Stepwise design of a nanobody against a Fibrobacter cytoplasmic protein

The target is a cytoplasmic protein from an unclassified Fibrobacter, or possibly one domain of it.

Target sequence: MTILLYMNFDELHKLSFKNRGVLSTATQCGCFYCKRLFAPSEITEWTDDGEETALCPYCSIDSVIPNLDNTLNAELLETMNQKFF

Starting nanobody, numbered sequentially along the chain: QVQLVESGGGLVQAGGSLRLSCAASRSHLIGYTVGWYRQAPGKQRELVADIEPKNNTDYADSVKGRFTIARDNAKNTAYLQMNSLKPEDTAVYYCNADRPYRGGLDLWGQGTQVTVSS

A model of the two together, with the target as the first chain:
């Protein structure tokens, strides 16, 4: 119940950029373009100089965000998709 | 390394038309605001047009009604249709792709020359 207001959607969007470090400690992540949830270990391609930004293994879009404090779910991904796409 | 490549520039008579293209590699433009900027000799670079991921567009007053920006996400390309060209439109045109909350890191092309002769 105290969940979704801890980070606004813009801050969640920031987690899609240069996120190799935060993804290395996460057990789940998701893509807010294709709205799939998956394990960070499925990520095989990275972009930007230094290859620090994940590409979604399913749609190749750089919209992968980590699950922080069990806040990531299909509903959140749908909401972010509607807001940014 | 992500790159934007502009094409479609050239020499055209006043009143003519050109269509500029901006293609991206190693990054999808879906979710980026794509903009066209131009810089004439001795002047500062200025925004000409941009298009947001949700297709909201904005235009400089000097080009409204003459230029149209569009995107084709399937082709990973953005376009600037330039009609009724004037000598004052002569500049190097640059494509820019920016995504909010990326720490000020946006993508720029190398530019394409547009020259409008009277």
């Amino acid at each position: 119940m105290t969940i979704l207001l801890y980070m606004n959607f813009d801050e969640l969007h920031k987690l899609s950029f240069k996120n190799r470090g935060v993804l290395s400690t996460a057990t789940q992540c998701g893509c807010f373009y294709c709205k799939r949830l998956f394990a960070p270990s499925e990520i095989t391609e990275w972009t930007d100089d230094g290859e620090e930004t994940a590409l979604c293994p399913y749609c190749s879009i750089d919209s992968v965000i980590p699950n922080l404090d069990n806040t990531l779910n299909a509903e959140l991904l749908e909401t972010m998709n509607q807001k940014f796409f | 390394q992500v790159q934007l490549v502009e094409s479609g520039g050239g020499l055209v008579q006043a009143g003519g038309s050109l269509r500029l293209s901006c293609a991206a590699s190693r990054s999808h433009l879906i979710g980026y605001t794509v903009g066209w900027y131009r810089q004439a000799p001795g002047k500062q670079r200025e925004l000409v047009a941009d298009i947001e991921p949700k297709n909201n567009t904005d235009y400089a007053d000097s080009v409204k009604g003459r230029f149209t920006i569009a995107r084709d996400n399937a082709k990973n390309t953005a376009y600037l249709q330039m009609n009724s060209l004037k000598p004052e439109d002569t500049a190097v045109y640059y494509c820019n792709a920016d995504r909010p909350y990326r720490g000020g890191l946006d993508l720029w092309g190398q530019g394409t020359q547009v020259t409008v002769s009277s």

All structures and changes in binding described here come from computation, and none from measurement.

1. Problem: What does Ile30→Val/Leu105→Glu, in the nanobody's CDR1 and CDR3 loops, do to the starting design? Solution: The pair is predicted to be neutral. Val30 keeps isoleucine's hydrophobic partners, target Tyr33, Ile61 and Phe85. Glu105 trades leucine's contact with target Phe17 for a salt bridge to target Lys18, while binder Arg99 loses a hydrogen bond to target Ser63. Gains and losses may cancel, and the starting design remains the reference, on which the next step builds.

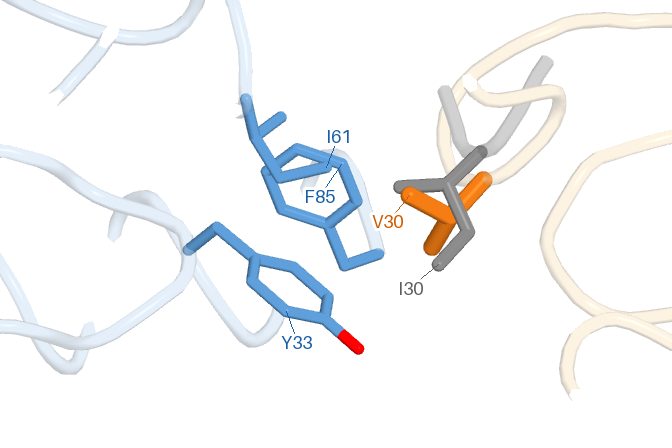
Ile30→Val beside target Tyr33, Ile61 and Phe85, with the old side chain in gray, the new one in orange and target residues in blue. In every panel, a dashed line is a polar contact in that particular model; some don't hold up in repeat predictions, and the text doesn't count them.

2. Problem: How does Ile30→Val fare alone? Solution: It is predicted to be neutral, so the reference is unchanged. Valine is one carbon smaller but still reaches target Tyr33, Ile61 and Phe85, suggesting that either branched hydrophobic side chain suits this patch.

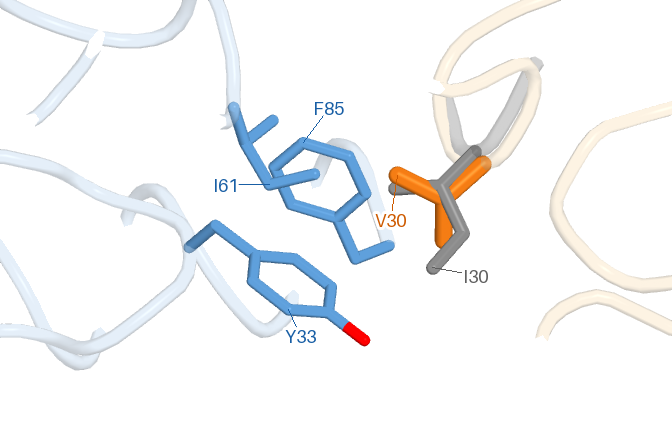
Ile30→Val among target Tyr33, Ile61 and Phe85.

3. Problem: What follows from Gly103→Glu in CDR3? Solution: This replacement is predicted to be strongly beneficial, and it enters the reference. The contacts do not explain why: both residues only graze target Phe17, and binder Arg99 loses some packing against target Asp62. Attraction to nearby target lysines or a less flexible loop could contribute, but both ideas are conjecture.

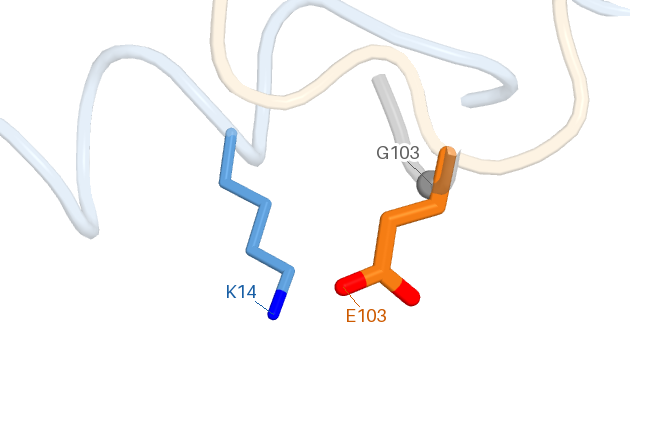
Gly103→Glu, shown with target Lys14.

4. Problem: With Glu103 in place, what is the effect of Ile30→Val? Solution: Once more it is predicted to be neutral. Both side chains sit against target Tyr33, Ile61 and Phe85, so the change in CDR3 seems to leave this patch as tolerant as before. The reference keeps Ile30.

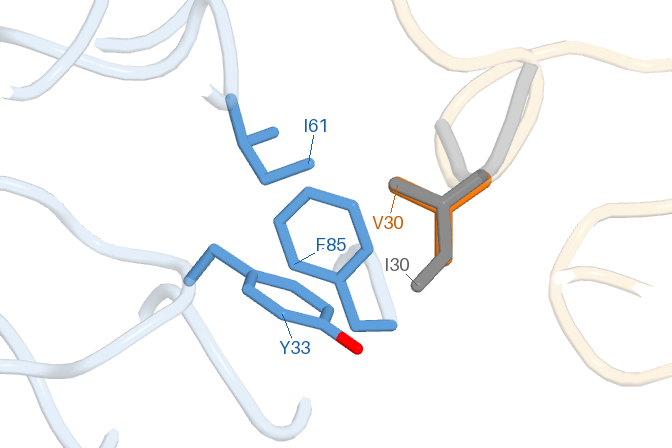
Ile30→Val next to target Tyr33, Ile61 and Phe85.

5. Problem: How does the design respond to Arg102→Val/Leu105→Ile in CDR3? Solution: The combination is predicted to be strongly deleterious and is dropped. In the reference, both binder residues lie against target Phe17, and Arg102 also forms a hydrogen bond to target Ser16 and grips target Asp62 through a salt bridge and a backbone hydrogen bond. The variant cannot be placed reliably on the target. Valine's inability to make those polar bonds is a plausible cause, though the two replacements are not separated here.

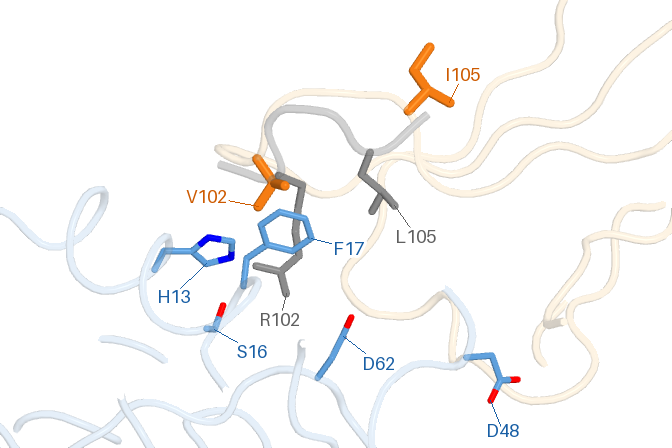
Arg102→Val/Leu105→Ile with target His13, Ser16, Phe17, Asp48 and Asp62.

6. Problem: What happens with Lys54→Asp/Glu103→Gln, in CDR2 and CDR3? Solution: Together they are predicted to be strongly deleterious, and the reference stands. Binder Lys54 normally donates hydrogen bonds to the backbone of target Gln82 and Lys83 and rests on target Phe85. Aspartate is short, oppositely charged and unable to donate such bonds, while Gln103 removes the charge added in step 3. Either could matter, and the variant yields no trustworthy complex to inspect.

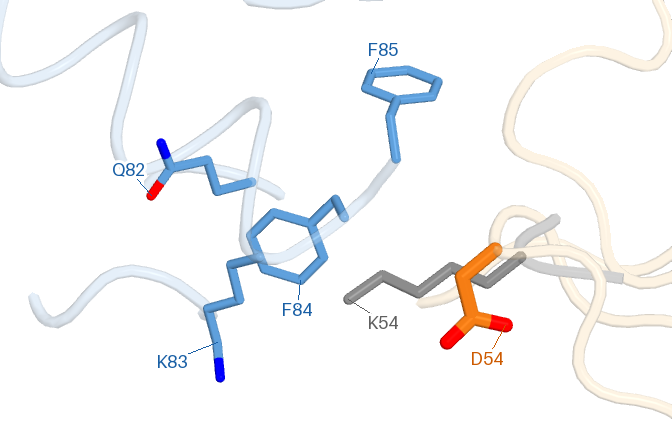
Lys54→Asp near target Gln82, Lys83, Phe84 and Phe85.

7. Problem: What comes of Pro53→Lys/Leu105→Tyr, also in CDR2 and CDR3? Solution: This step is predicted to be strongly deleterious and is not kept. Where proline only brushes target Phe84, Lys53 meets both Phe84 and Phe85, and Tyr105 adds target Lys18 to the existing contact with target Phe17. Further contacts appear elsewhere, although binder Lys54 loses its hydrogen bond to the backbone of target Lys83. These changes do not readily explain so large a setback, a reminder that more contacts need not mean better predicted binding.

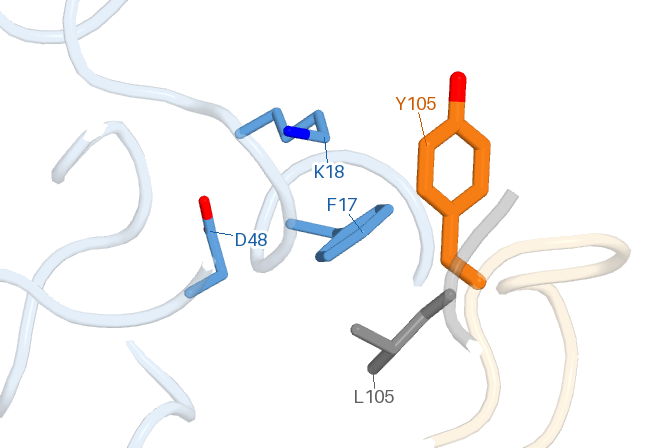
Leu105→Tyr with target Phe17, Lys18 and Asp48.

8. Problem: Where does His28→Trp/Lys54→Leu, in CDR1 and CDR2, lead? Solution: The result is predicted to be strongly deleterious, leaving the reference as it is. No dependable binding arrangement emerges. Tryptophan may be too bulky where binder His28 fits against target Ser60 and Ile61, and leucine cannot reproduce lysine's hydrogen bonds to the backbone of target Gln82 and Lys83. The cost cannot be assigned to either alone.

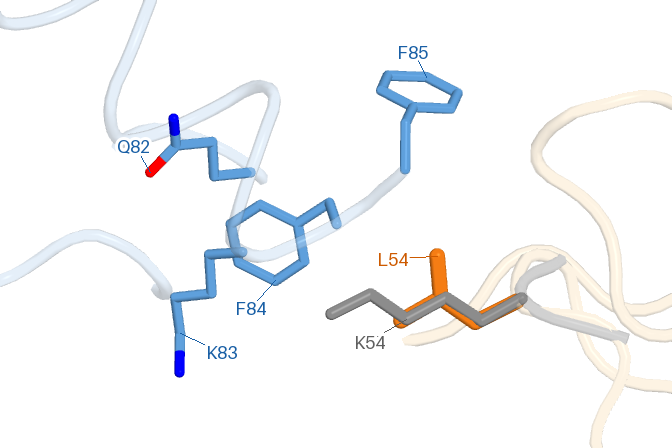
Lys54→Leu, overlaid on the reference pose, with target Gln82, Lys83, Phe84 and Phe85.

9. Problem: What about the adjacent CDR2 replacements Glu52→Thr/Pro53→Leu? Solution: They are predicted to be strongly deleterious and are set aside. Binder Glu52 has no consistent partner on the target, and Pro53 only skims target Phe84, yet the variant's placement becomes uncertain. Direct contacts offer no explanation, though a reshaped loop might displace neighboring Lys54.

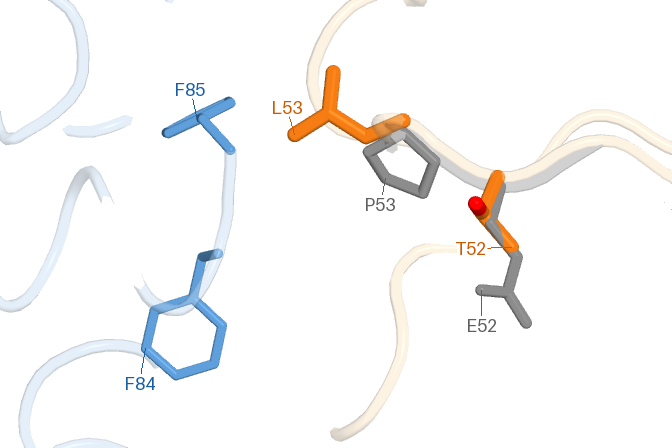
Glu52→Thr/Pro53→Leu, overlaid on the reference pose, with target Phe84 and Phe85.

10. Problem: How does Pro100→Val/Leu105→Ala in CDR3 turn out? Solution: The pair is predicted to be beneficial, and both join Glu103 in the reference. Val100 retains the contact with target His13, and the small Ala105 still reaches target Phe17. Binder Arg102 gains a hydrogen bond to the backbone of target Ser16, while binder Arg99 loses one to target His13. The loop may settle more favorably, but neither replacement can claim the credit alone.

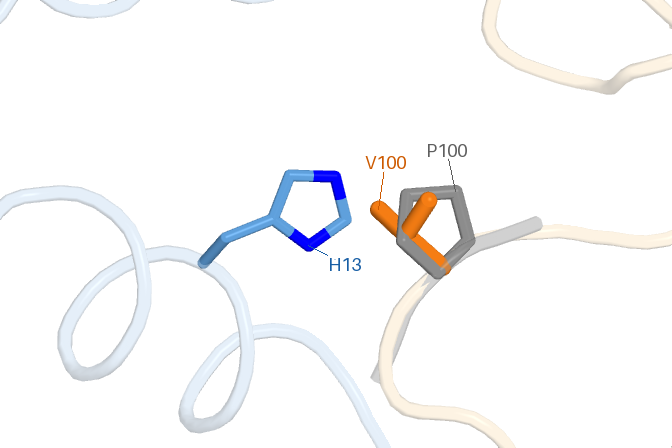
Pro100→Val beside target His13.

11. Problem: What is the effect of Gly31→Ser/Tyr32→Gly in CDR1? Solution: It is predicted to be strongly deleterious, so neither is retained. Ser31 makes fuller contact with target Phe85 than glycine does, but Gly32 gives up tyrosine's hydrogen bond and packing with target Asp62. The nanobody shifts, and its Arg99 loses packing with target His13 and hydrogen bonds to target Ser63 and the Asp62 backbone. Tyr32 may therefore help to brace the polar network around that aspartate.

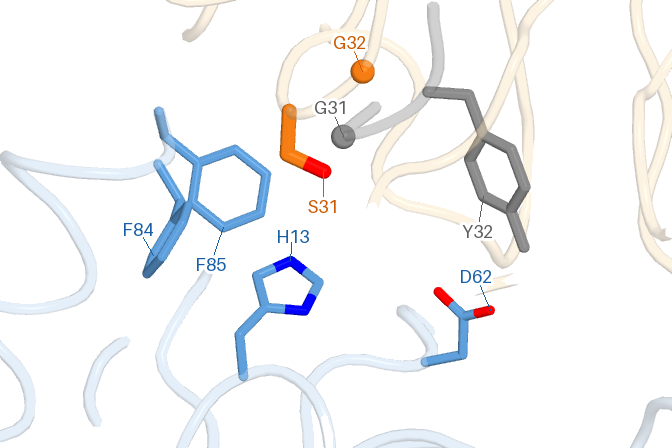
Gly31→Ser/Tyr32→Gly with target His13, Asp62, Phe84 and Phe85.

12. Problem: What does Arg102→Leu do by itself? Solution: This CDR3 replacement is predicted to be strongly deleterious, and the reference holds. Leucine lies against target His13, Lys14 and Phe17, but arginine's salt bridge to target Asp62 and hydrogen bonds to target Ser16 and Asp62 disappear. Binder residues 99 to 101 lose contacts too. Hydrophobic packing apparently cannot substitute for the charged, hydrogen-bonding tip of arginine.

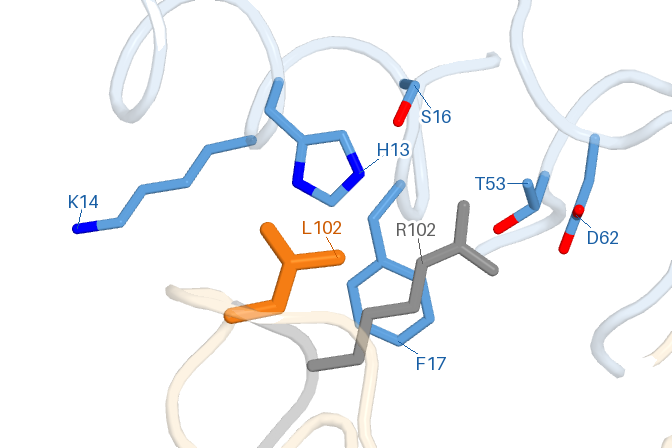
Arg102→Leu with target His13, Lys14, Ser16, Phe17 and Asp62.

13. Problem: How does Tyr32→His/Arg99→His, spanning CDR1 and CDR3, perform? Solution: The two histidines are predicted to be strongly deleterious as a pair and are discarded. Both original residues engage target Asp62, Tyr32 by a hydrogen bond and Arg99 by a salt bridge and a backbone hydrogen bond. Arg99 also reaches target His13 and Ser63. Histidine is shorter than either and mostly uncharged, which may be why no convincing complex is found.

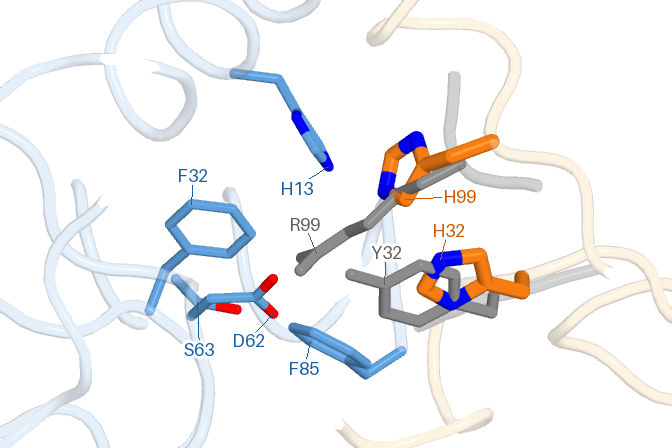
Tyr32→His/Arg99→His with target His13, Phe32, Asp62, Ser63 and Phe85.

14. Problem: What results from Lys54→Tyr in CDR2? Solution: Tyrosine here is predicted to be strongly deleterious, so Lys54 stays. The ring contacts target Phe84 and Phe85, and a hydrogen bond to the backbone of target Lys83 survives, but the one to target Gln82 is lost. A new salt bridge between binder Arg26 and target Asp48 does not compensate. Lysine's charged amine probably suits the exposed carbonyls at this target helix end better than a hydroxyl does.

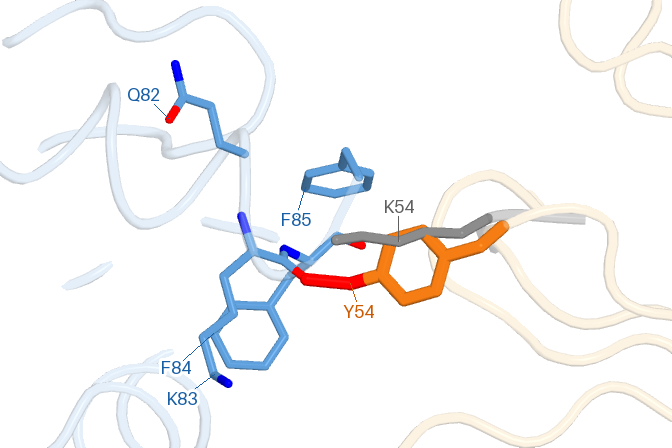
Lys54→Tyr beside target Gln82, Lys83, Phe84 and Phe85.

15. Problem: How does Arg26→Lys/Tyr101→Ser, in CDR1 and CDR3, compare with the reference? Solution: The variant is predicted to be strongly deleterious and goes no further. Binder Tyr101 nestles among target Asp10, His13, Lys14 and Phe84 and forms a hydrogen bond to Asp10, whereas serine reaches only His13. Lys26 loses just arginine's glancing contacts with target Trp46 and Leu55. The missing ring is thus the likelier cause, although this step does not isolate it.

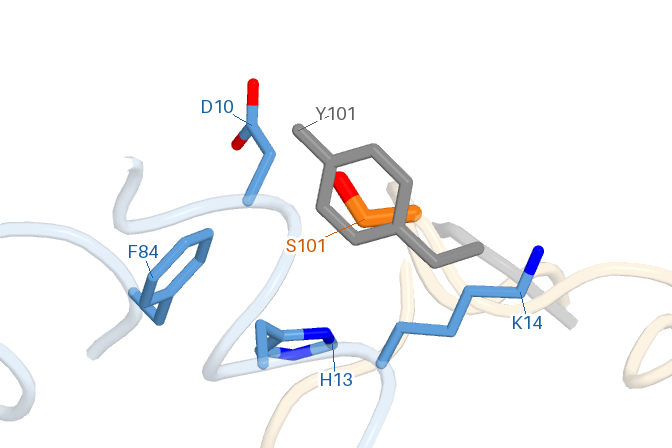
Tyr101→Ser with target Asp10, His13, Lys14 and Phe84.

16. Problem: What does Arg102→Tyr bring to CDR3? Solution: It is predicted to be strongly deleterious, and the reference is unchanged. Tyrosine forms hydrogen bonds to target Ser16 and the His13 backbone and lies along target His13, Lys14 and Phe17. It makes no link to target Asp62, however, suggesting that other hydrogen bonds cannot make up for that interaction.

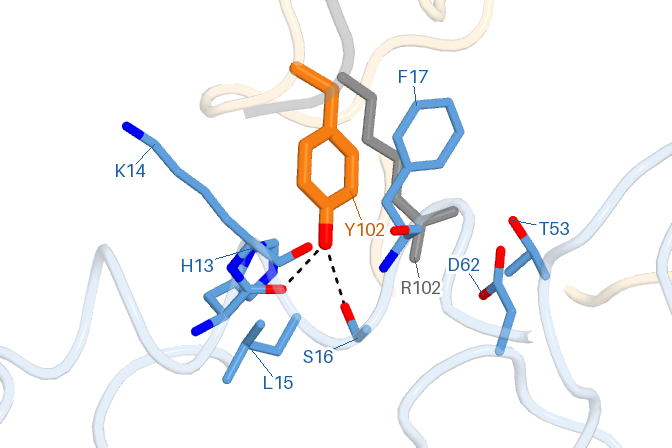
Arg102→Tyr among target His13, Lys14, Ser16, Phe17 and Asp62.

17. Problem: How does Arg102→Ala fare? Solution: Alanine is also predicted to be strongly deleterious, so Arg102 remains. It preserves the contact with target Phe17 but none of the bonds to target Ser16 or Asp62. With small, aliphatic and aromatic replacements all faring poorly, the loss of arginine's chemistry is a better explanation than crowding.

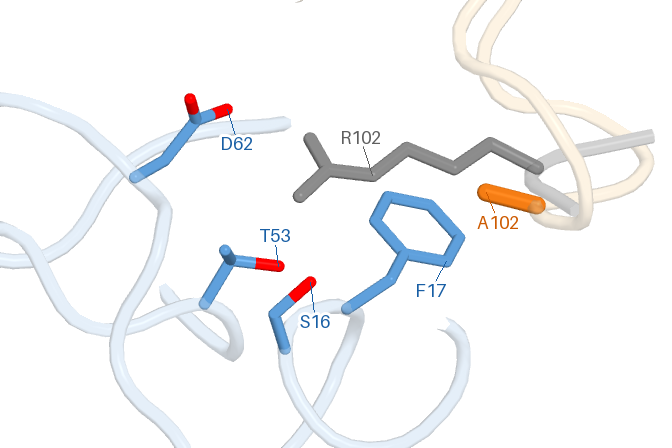
Arg102→Ala with target Ser16, Phe17, Thr53 and Asp62.

18. Problem: What is the outcome of Arg26→Leu/Lys54→Arg, in CDR1 and CDR2? Solution: This combination is predicted to be deleterious and is not adopted. Leu26 gives up faint contacts with target Trp46 and Leu55. Arg54 keeps the positive charge, the contact with target Phe85 and the bond to the backbone of target Lys83, but misses target Gln82, as tyrosine does in step 14. Geometry may matter here as well as charge, though Leu26 could share the blame.

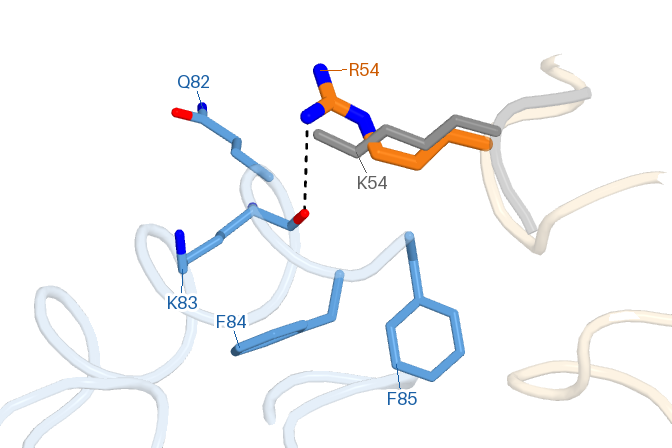
Lys54→Arg near target Gln82, Lys83, Phe84 and Phe85.

19. Problem: What happens with Pro53→Tyr/Tyr101→Phe, in CDR2 and CDR3? Solution: The pair is predicted to be beneficial and becomes part of the reference. Tyr53 rests against target Phe84, which proline scarcely reaches. Phe101 loses the hydrogen bond to target Asp10 but keeps the ring's contacts with target Asp10, His13, Lys14 and Phe84, so the hydroxyl appears dispensable. The backbone of binder Arg26 also gains a hydrogen bond to target Thr47. Added aromatic packing may explain the gain, but neither replacement is tested alone.

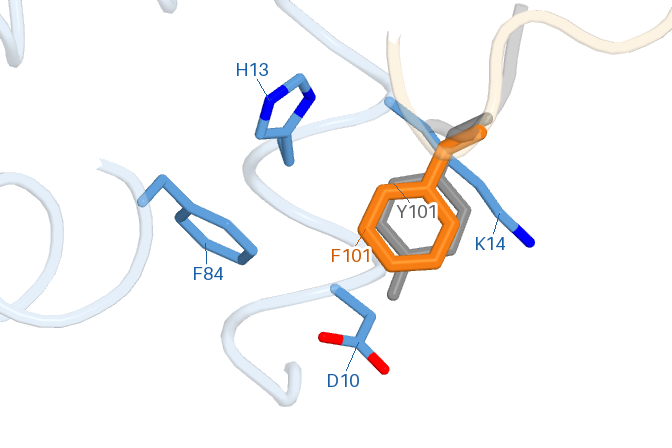
Tyr101→Phe with target Asp10, His13, Lys14 and Phe84.

The best design overall carries Pro53→Tyr/Pro100→Val/Tyr101→Phe/Gly103→Glu/Leu105→Ala. It is predicted to bind far better than the starting nanobody, with moderate confidence in the modelled interface.

Final sequence: QVQLVESGGGLVQAGGSLRLSCAASRSHLIGYTVGWYRQAPGKQRELVADIEYKNNTDYADSVKGRFTIARDNAKNTAYLQMNSLKPEDTAVYYCNADRVFREGADLWGQGTQVTVSS

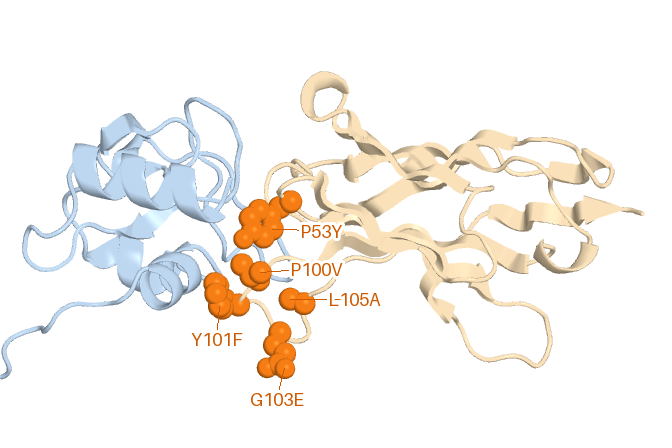
The final complex, with the target in pale blue, the binder in pale orange and side chains that differ from the start as orange spheres.

For this target, the predictions favor a binder that surrounds target Asp62 with Tyr32, Arg99 and Arg102. The evidence is clearest for Arg102, where every single replacement tried is strongly unfavorable. They also favor lysine at binder position 54, where it can reach the backbone of both target Gln82 and Lys83.

Around these polar anchors, the favored binder has an aromatic ring at 101, isoleucine or valine at 30, and His28 left in place. Glutamate at 103 gives the one large predicted gain from a single replacement, despite little direct contact. Val100 with Ala105, and Tyr53 with Phe101, are supported as pairs.

The predictions argue against trading the anchors' bonds for extra packing, or stripping the rings from binder positions 32 and 101. Lysine or leucine at 53 and tryptophan at 28 also call for caution, although each appears only alongside another replacement.